# Editing a minibinder against an actinomycete glutaredoxin

A binder for this site has to cover a tryptophan and a few aliphatic side chains while negotiating the acids and arginines around them. Burying nonpolar surface generally helps association, whereas burying a charge without a partner costs energy. The target was a glutaredoxin from Actinomycetes, and the binder was an 86-residue miniprotein.

Target sequence: MGEIVLYGADWCGDCRRAKAWLREHEVPFTEVDVEHDDAARDRAVEIAGGRRNIPVIVLPDGQVLVEPTNVQLAAAVNG

Starting binder sequence: DDHRDLSRAEVIAFLKELADRERRRSVNSIMRILRLSRSDANRLYDELFPIVFEAIEARSSIFAPSRVQVLPAFRYLMLEQIKALA

Predicted structure:
Amino acid sequence: MGEIVLYGADWCGDCRRAKAWLREHEVPFTEVDVEHDDAARDRAVEIAGGRRNIPVIVLPDGQVLVEPTNVQLAAAVNG
Amino acid sequence: DDHRDLSRAEVIAFLKELADRERRRSVNSIMRILRLSRSDANRLYDELFPIVFEAIEARSSIFAPSRVQVLPAFRYLMLEQIKALA
């Protein structure tokens, strides 16, 4: 199944907040930089159903979260 | 609603609002990091602001930020510009 994949950018405060939560709770994840990779950016938008919002977080079971709060992220990770 | 997606025009309007609101914070960072006088730091801010403005505007054509997302992005990118000159 793999680990959580987070599509984001360093300038994105919500991306930094989500990563901080994952690190604090020792949840492994792979970060994909959409700032310097046009293909990754286009994939993030596609995964988000056309939404142009980050972070886009993909759980191992395929669940997709777009701009989740820490509460939403916790619920998804623990469900 | 500060959490709704902004249009490109709304991002531009908010960035123009930030120009004055964020000056003192940015000038203080310039003075501390680059060891410049307040006068020189103010002049540098006037040079850096358009760079950060353009960077956010370009990103807003790709991603649709809210007001609560624009401010942290502005501060992050401004600090990166300052650090690049250190």

All structures and outcomes here were predicted by a model, and experiments might show something different.

The starting binder met the target mainly through helix 2, helix 3 and the loop between them. Each variant was built from and compared with the baseline, meaning the best design up to that point. Edits always refer to binder residues.

## F63M

The binder's loop residue F63 lay against target W11, V34, R41 and I54. When it became methionine, the modelled interface deteriorated, and the edit was dropped. M63 kept only the contact with I54. A narrow, flexible chain probably could not span the surface that the flat ring had covered.

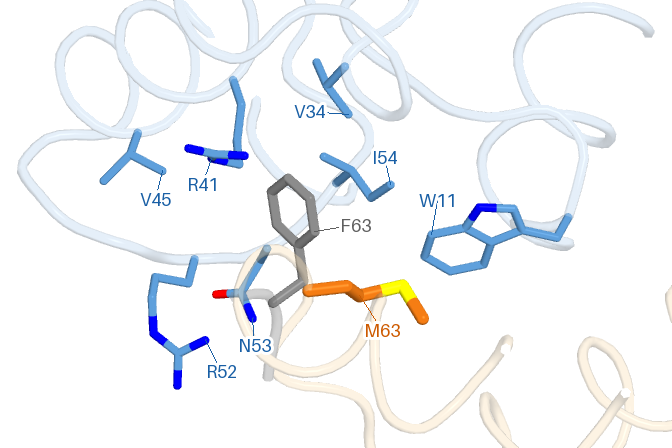
F63M beside target W11, V34, R41 and I54, with the old side chain in gray, the new one in orange and target residues in blue. Throughout, dashed lines are the polar contacts of just the one model drawn; the text follows the consensus of the predictions, so the two can differ.

## R59F

In helix 2, R59 rested against target W11 and formed a salt bridge with target E35. Phenylalanine left the modelled interface about as good as before and was not kept. F59 still met W11 but lost the bridge. Nearby, binder F63 traded W11 for target N53, while binder A64 and A73 gained contacts with target R52 and W11, respectively. These shifts may have offset one another.

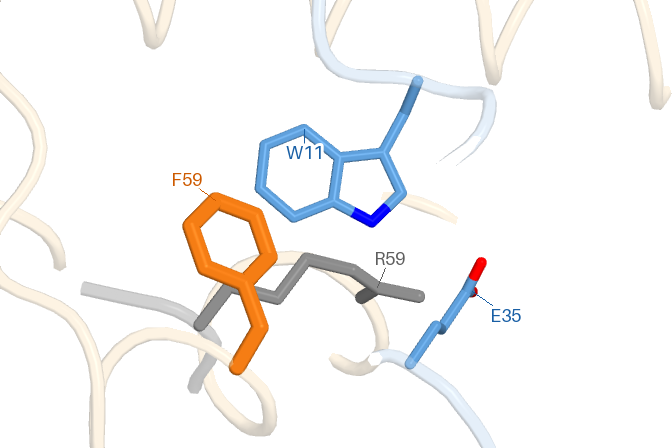
R59F with target W11 and E35.

## S61N

S61, also in helix 2, made a backbone hydrogen bond with target R52. Asparagine was computed to be roughly neutral, so serine stayed. N61 only grazed R52, which suggested that the lost bond had contributed little.

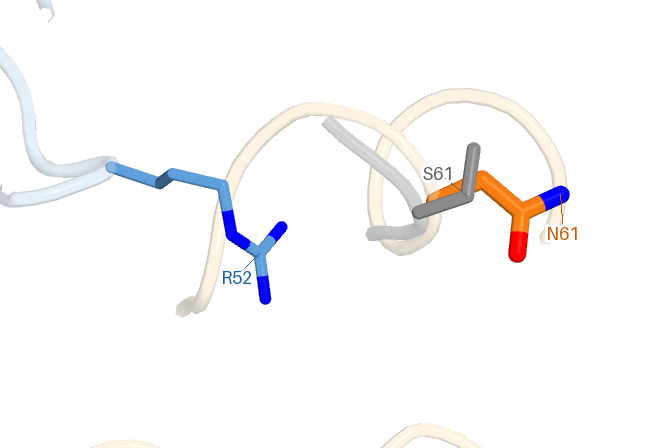
S61N with target R52.

## A64E and A73V

This variant edited two alanines. A64, in the loop, shared a backbone-to-backbone hydrogen bond with target R52 and made another backbone hydrogen bond with target N53. A73, in helix 3, only brushed target W11.

The pair was computed to be strongly unfavorable and was discarded. The model could not place the binder with confidence, so there were no reliable new contacts to read. Either larger side chain might have crowded the interface, but this variant could not separate their effects.

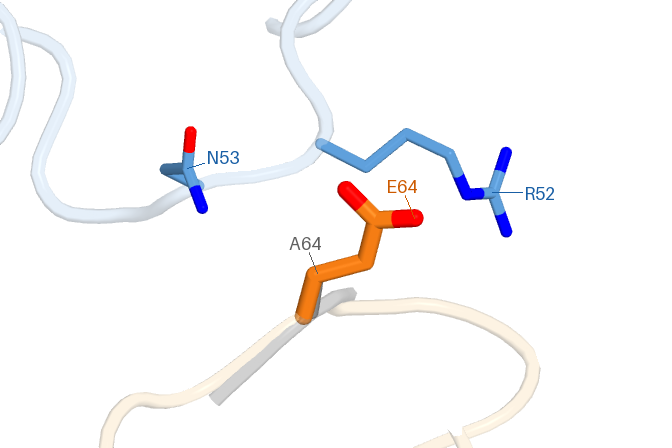
The A64E edit with target R52 and N53.

## I62F

I62, in helix 2, leaned against target R41 and made a backbone hydrogen bond with target R52. With phenylalanine there, the modelled interface improved, and this variant became the baseline.

F62 contacted R41, V45 and R52 of the target, although the backbone bonds from binder positions 61 and 62 to R52 disappeared. The longer reach probably compensated. Arginine offers a flat guanidinium group and a hydrocarbon stem, both reasonable neighbors for an aromatic ring.

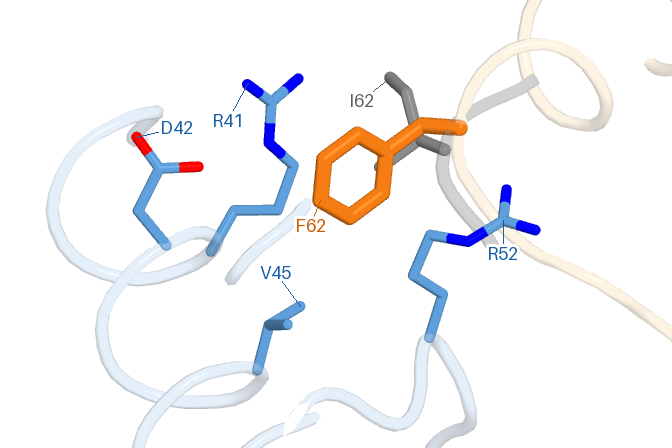
I62F among target R41, D42, V45 and R52.

## P72D

P72, in helix 3, had only glancing contact with target G13 and R16. Aspartate was computed to be favorable and was carried forward.

The contacts did not explain the gain, since D72 put a negative charge near target D14, which should be repulsive. One possibility was that removing proline, which cannot donate a backbone hydrogen bond, relaxed the helix.

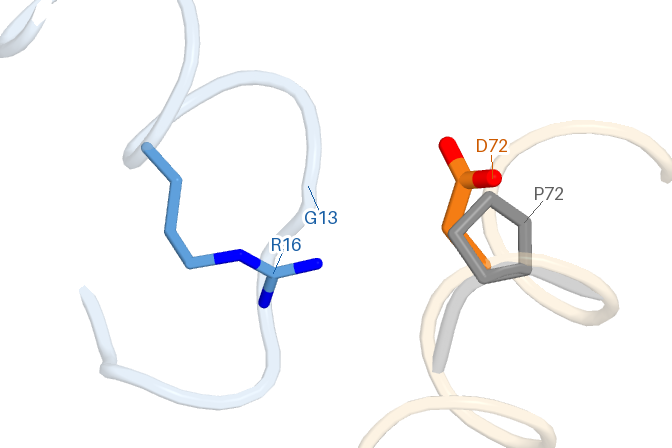
P72D with target G13 and R16.

## A73D

Next along helix 3, A73 sat at the edge of contact with target W11. On its replacement by aspartate, the modelled interface deteriorated sharply, and alanine was retained.

D73 pressed against W11, and binder F63 gained contact with target V34. However, binder Y76 lost target D10, binder L77 lost W11, and binder D72 no longer lay near target D14. The larger side chain had probably displaced the helix, perhaps with an added cost for shielding a carboxylate from water.

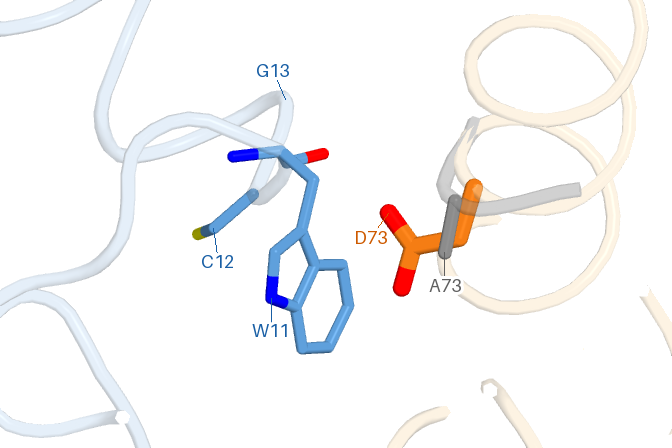
A73D with target W11, C12 and G13.

## Y76I

Y76 extended from helix 3 across target D10, W11 and R16. Isoleucine made no appreciable difference to the modelled interface, and the baseline kept its tyrosine.

I76 held W11 and R16 but lost D10. Meanwhile, binder E80 formed a salt bridge with R16, and binder F63 and D72 gained contacts with target V34 and G13, respectively. An aliphatic side chain apparently sufficed, possibly helped by these adjustments.

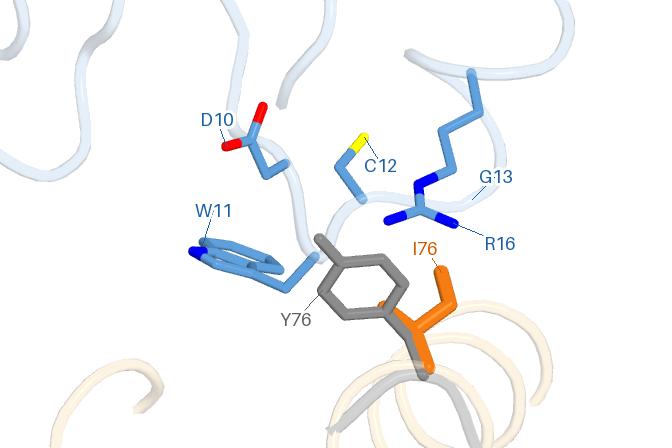
Y76I with target D10, W11 and R16.

## S61E and P65L

In the baseline, S61 in helix 2 only skimmed target R52, and P65 in the loop had no consistent target contact. With both edits, the modelled interface improved, and the pair entered the baseline.

E61 remained marginal to R52, while L65 reached target W11. Binder F63 also gained contact with target V34, and binder D72 with target G13. Leucine against the indole ring was a plausible source of the gain, but neither edit was tested alone, so neither could be credited.

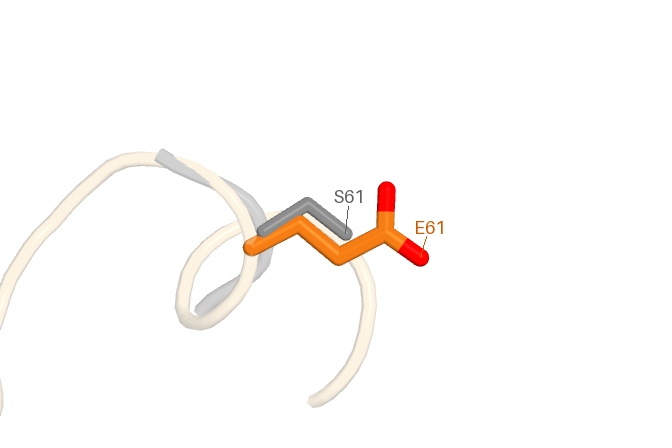
The S61E edit, with no target residue near enough to be drawn.

## R59L

R59 still lay against target W11 and paired with target E35. The computed effect of leucine was negligible, and arginine remained. L59 preserved the W11 contact without the salt bridge. Together with R59F, this suggested that the bridge was dispensable when another sizeable side chain covered the tryptophan.

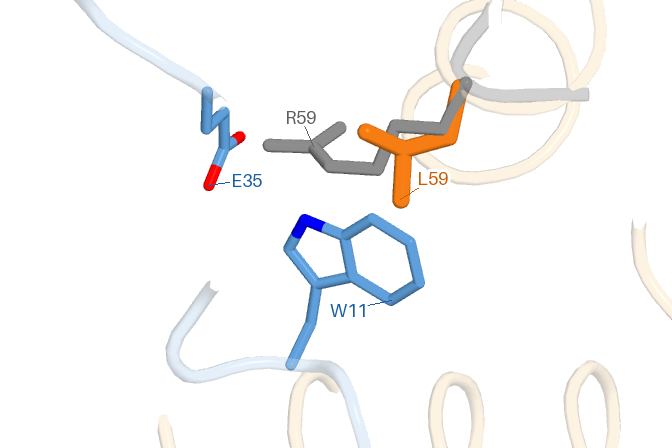
R59L with target W11 and E35.

## A73L

Here A73, still just brushing target W11, became leucine. The edit was computed to be highly unfavorable and was set aside.

L73 contacted W11, but binder R59 lost that residue, and binder F62 lost target V45 and R52. Instead, R52 made backbone hydrogen bonds with binder S60 and F63 and met binder A64. Since uncharged leucine fared as poorly as aspartate, size seemed the common problem: extra bulk probably shifted how the binder sat.

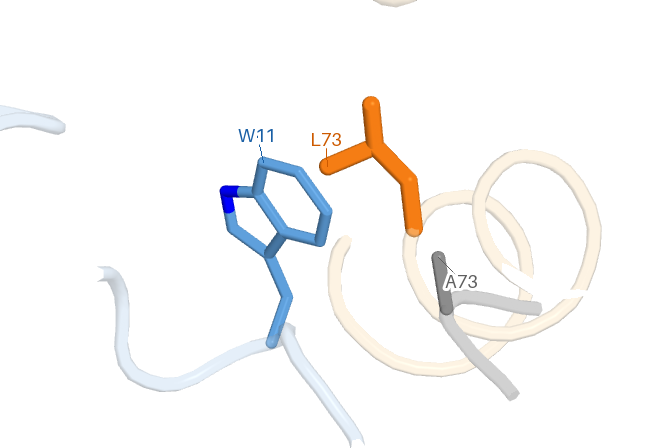
A73L with target W11.

## F63S and A73V

F63 spanned target W11, V34, R41 and I54, whereas A73 scarcely reached W11. When serine and valine were introduced together, the modelled interface deteriorated severely, and neither was kept.

S63 retained only W11, which V73 also contacted. Binder F62 lost target V45 and R52, and binder D72 exchanged its packing against target G13 for a hydrogen bond to that residue's backbone. Both an emptied space at 63 and crowding at 73 could have contributed.

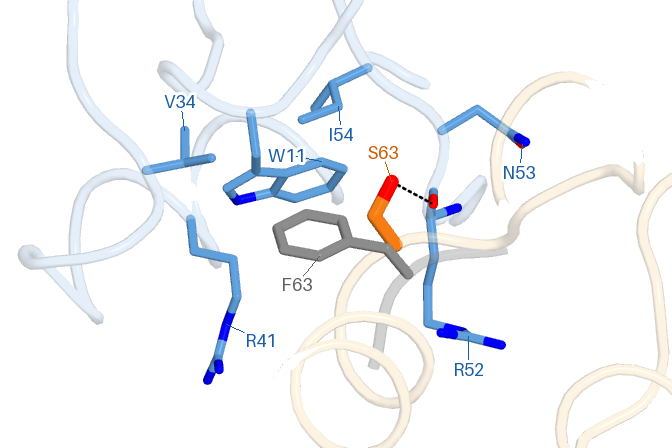
The F63S edit with target W11, V34, R41 and I54.

## A73V

This variant changed only A73, with its faint contact to target W11. Valine was computed to be unfavorable, though less so than the preceding pair, and the baseline stood.

V73 met W11, and binder F62 again lost target V45 and R52. Binder D72 gave up packing against target G13 but gained a hydrogen bond to its backbone and a salt bridge with target R16. Even valine thus appeared too large. The comparison also indicated that F63S had added damage of its own.

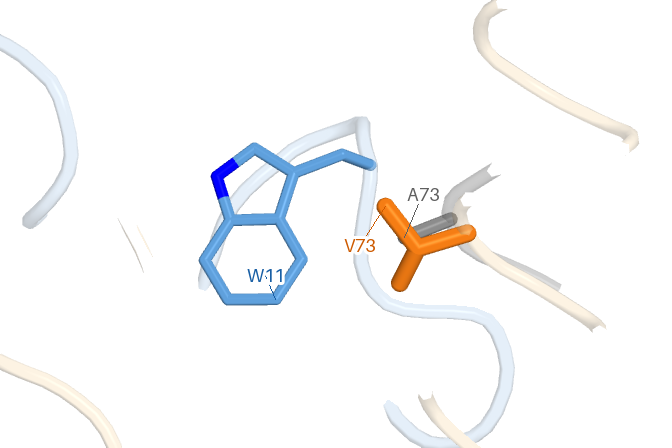
A73V with target W11.

## L77R

L77, in helix 3, rested against target W11. The modelled interface deteriorated with arginine in its place, so leucine stayed.

R77 kept the W11 contact and added a salt bridge with target E35, so the contacts alone did not account for the loss. Perhaps the bridge could not repay the cost of partly burying a charge where leucine had been.

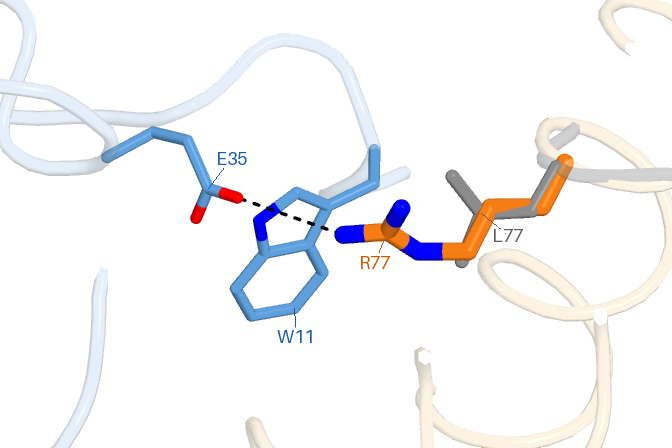
L77R with target W11 and E35.

## D72N

D72 lay against target G13, with its charge close to target D14. Asparagine left the modelled interface essentially unchanged and was not adopted.

N72 removed the like-charge pairing but only grazed target W11, G13 and R16. The earlier gain at this position therefore seemed not to require a negative charge, consistent with a benefit from replacing proline.

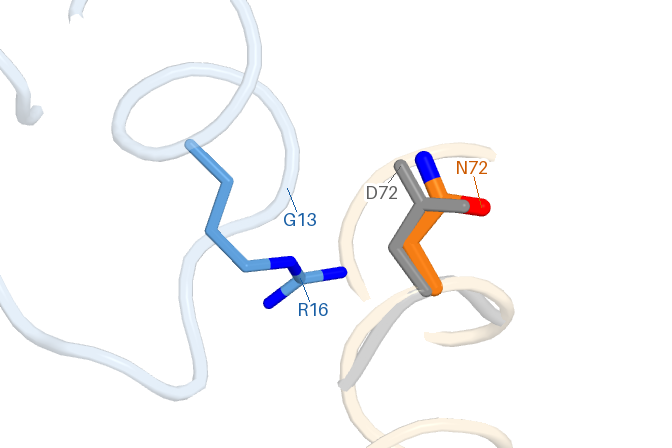
D72N with target G13 and R16.

## F62R

F62 covered target R41, V45 and R52. Arginine was computed to be about equally favorable, and the baseline kept phenylalanine.

R62 formed a salt bridge with target D38, a hydrogen bond to the backbone of target V34, and backbone hydrogen bonds with R41 and R52, although its charge lay near R41. Binder E61 gained a backbone hydrogen bond with R52, and binder A64 also settled against that residue. This polar network apparently made up for the lost ring contacts.

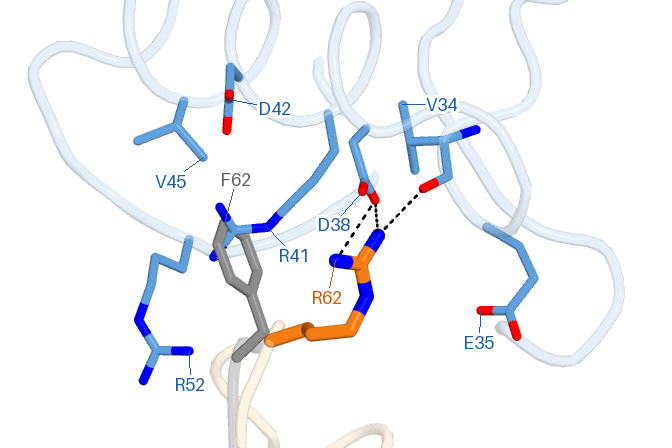
F62R with target V34, D38, R41, V45 and R52.

## The final design

The best design carried S61E, I62F, P65L and P72D. Its modelled interface was greatly improved over the start and was predicted with confidence.

Final binder sequence: DDHRDLSRAEVIAFLKELADRERRRSVNSIMRILRLSRSDANRLYDELFPIVFEAIEARSEFFALSRVQVLDAFRYLMLEQIKALA

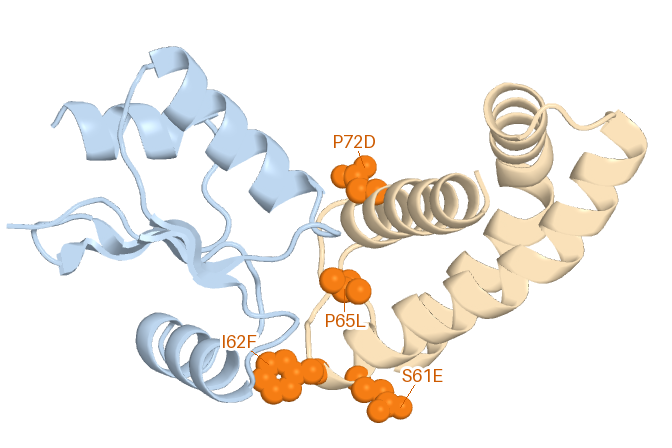
The final complex, with the target in pale blue, the binder in pale orange and the side chains that differ from the start as orange spheres.

## What this target wants from a binder

The predictions favored surrounding target W11 with nonpolar surface, supplied here by binder R59, F63, L65, Y76 and L77. Position 63 did best with phenylalanine, which also reached target V34, R41 and I54, and position 77 preferred leucine to arginine. Position 59 accepted arginine, phenylalanine or leucine, and position 76 accepted tyrosine or isoleucine. L65 was supported only in combination with E61.

Away from the tryptophan, the predictions favored a long-reaching side chain at 62, either aromatic or able to form a polar network, and aspartate or asparagine in place of proline at 72. The final model also retained hydrogen bonds from binder A64 to target R52, D5 to target N53, and Q69 to target D14 and E67, although their individual value was not isolated.

Above all, the predictions favored keeping alanine at 73, where every larger residue tried was unfavorable. They also argued against giving up the ring at 63 or pursuing a salt bridge to target E35 at the expense of L77.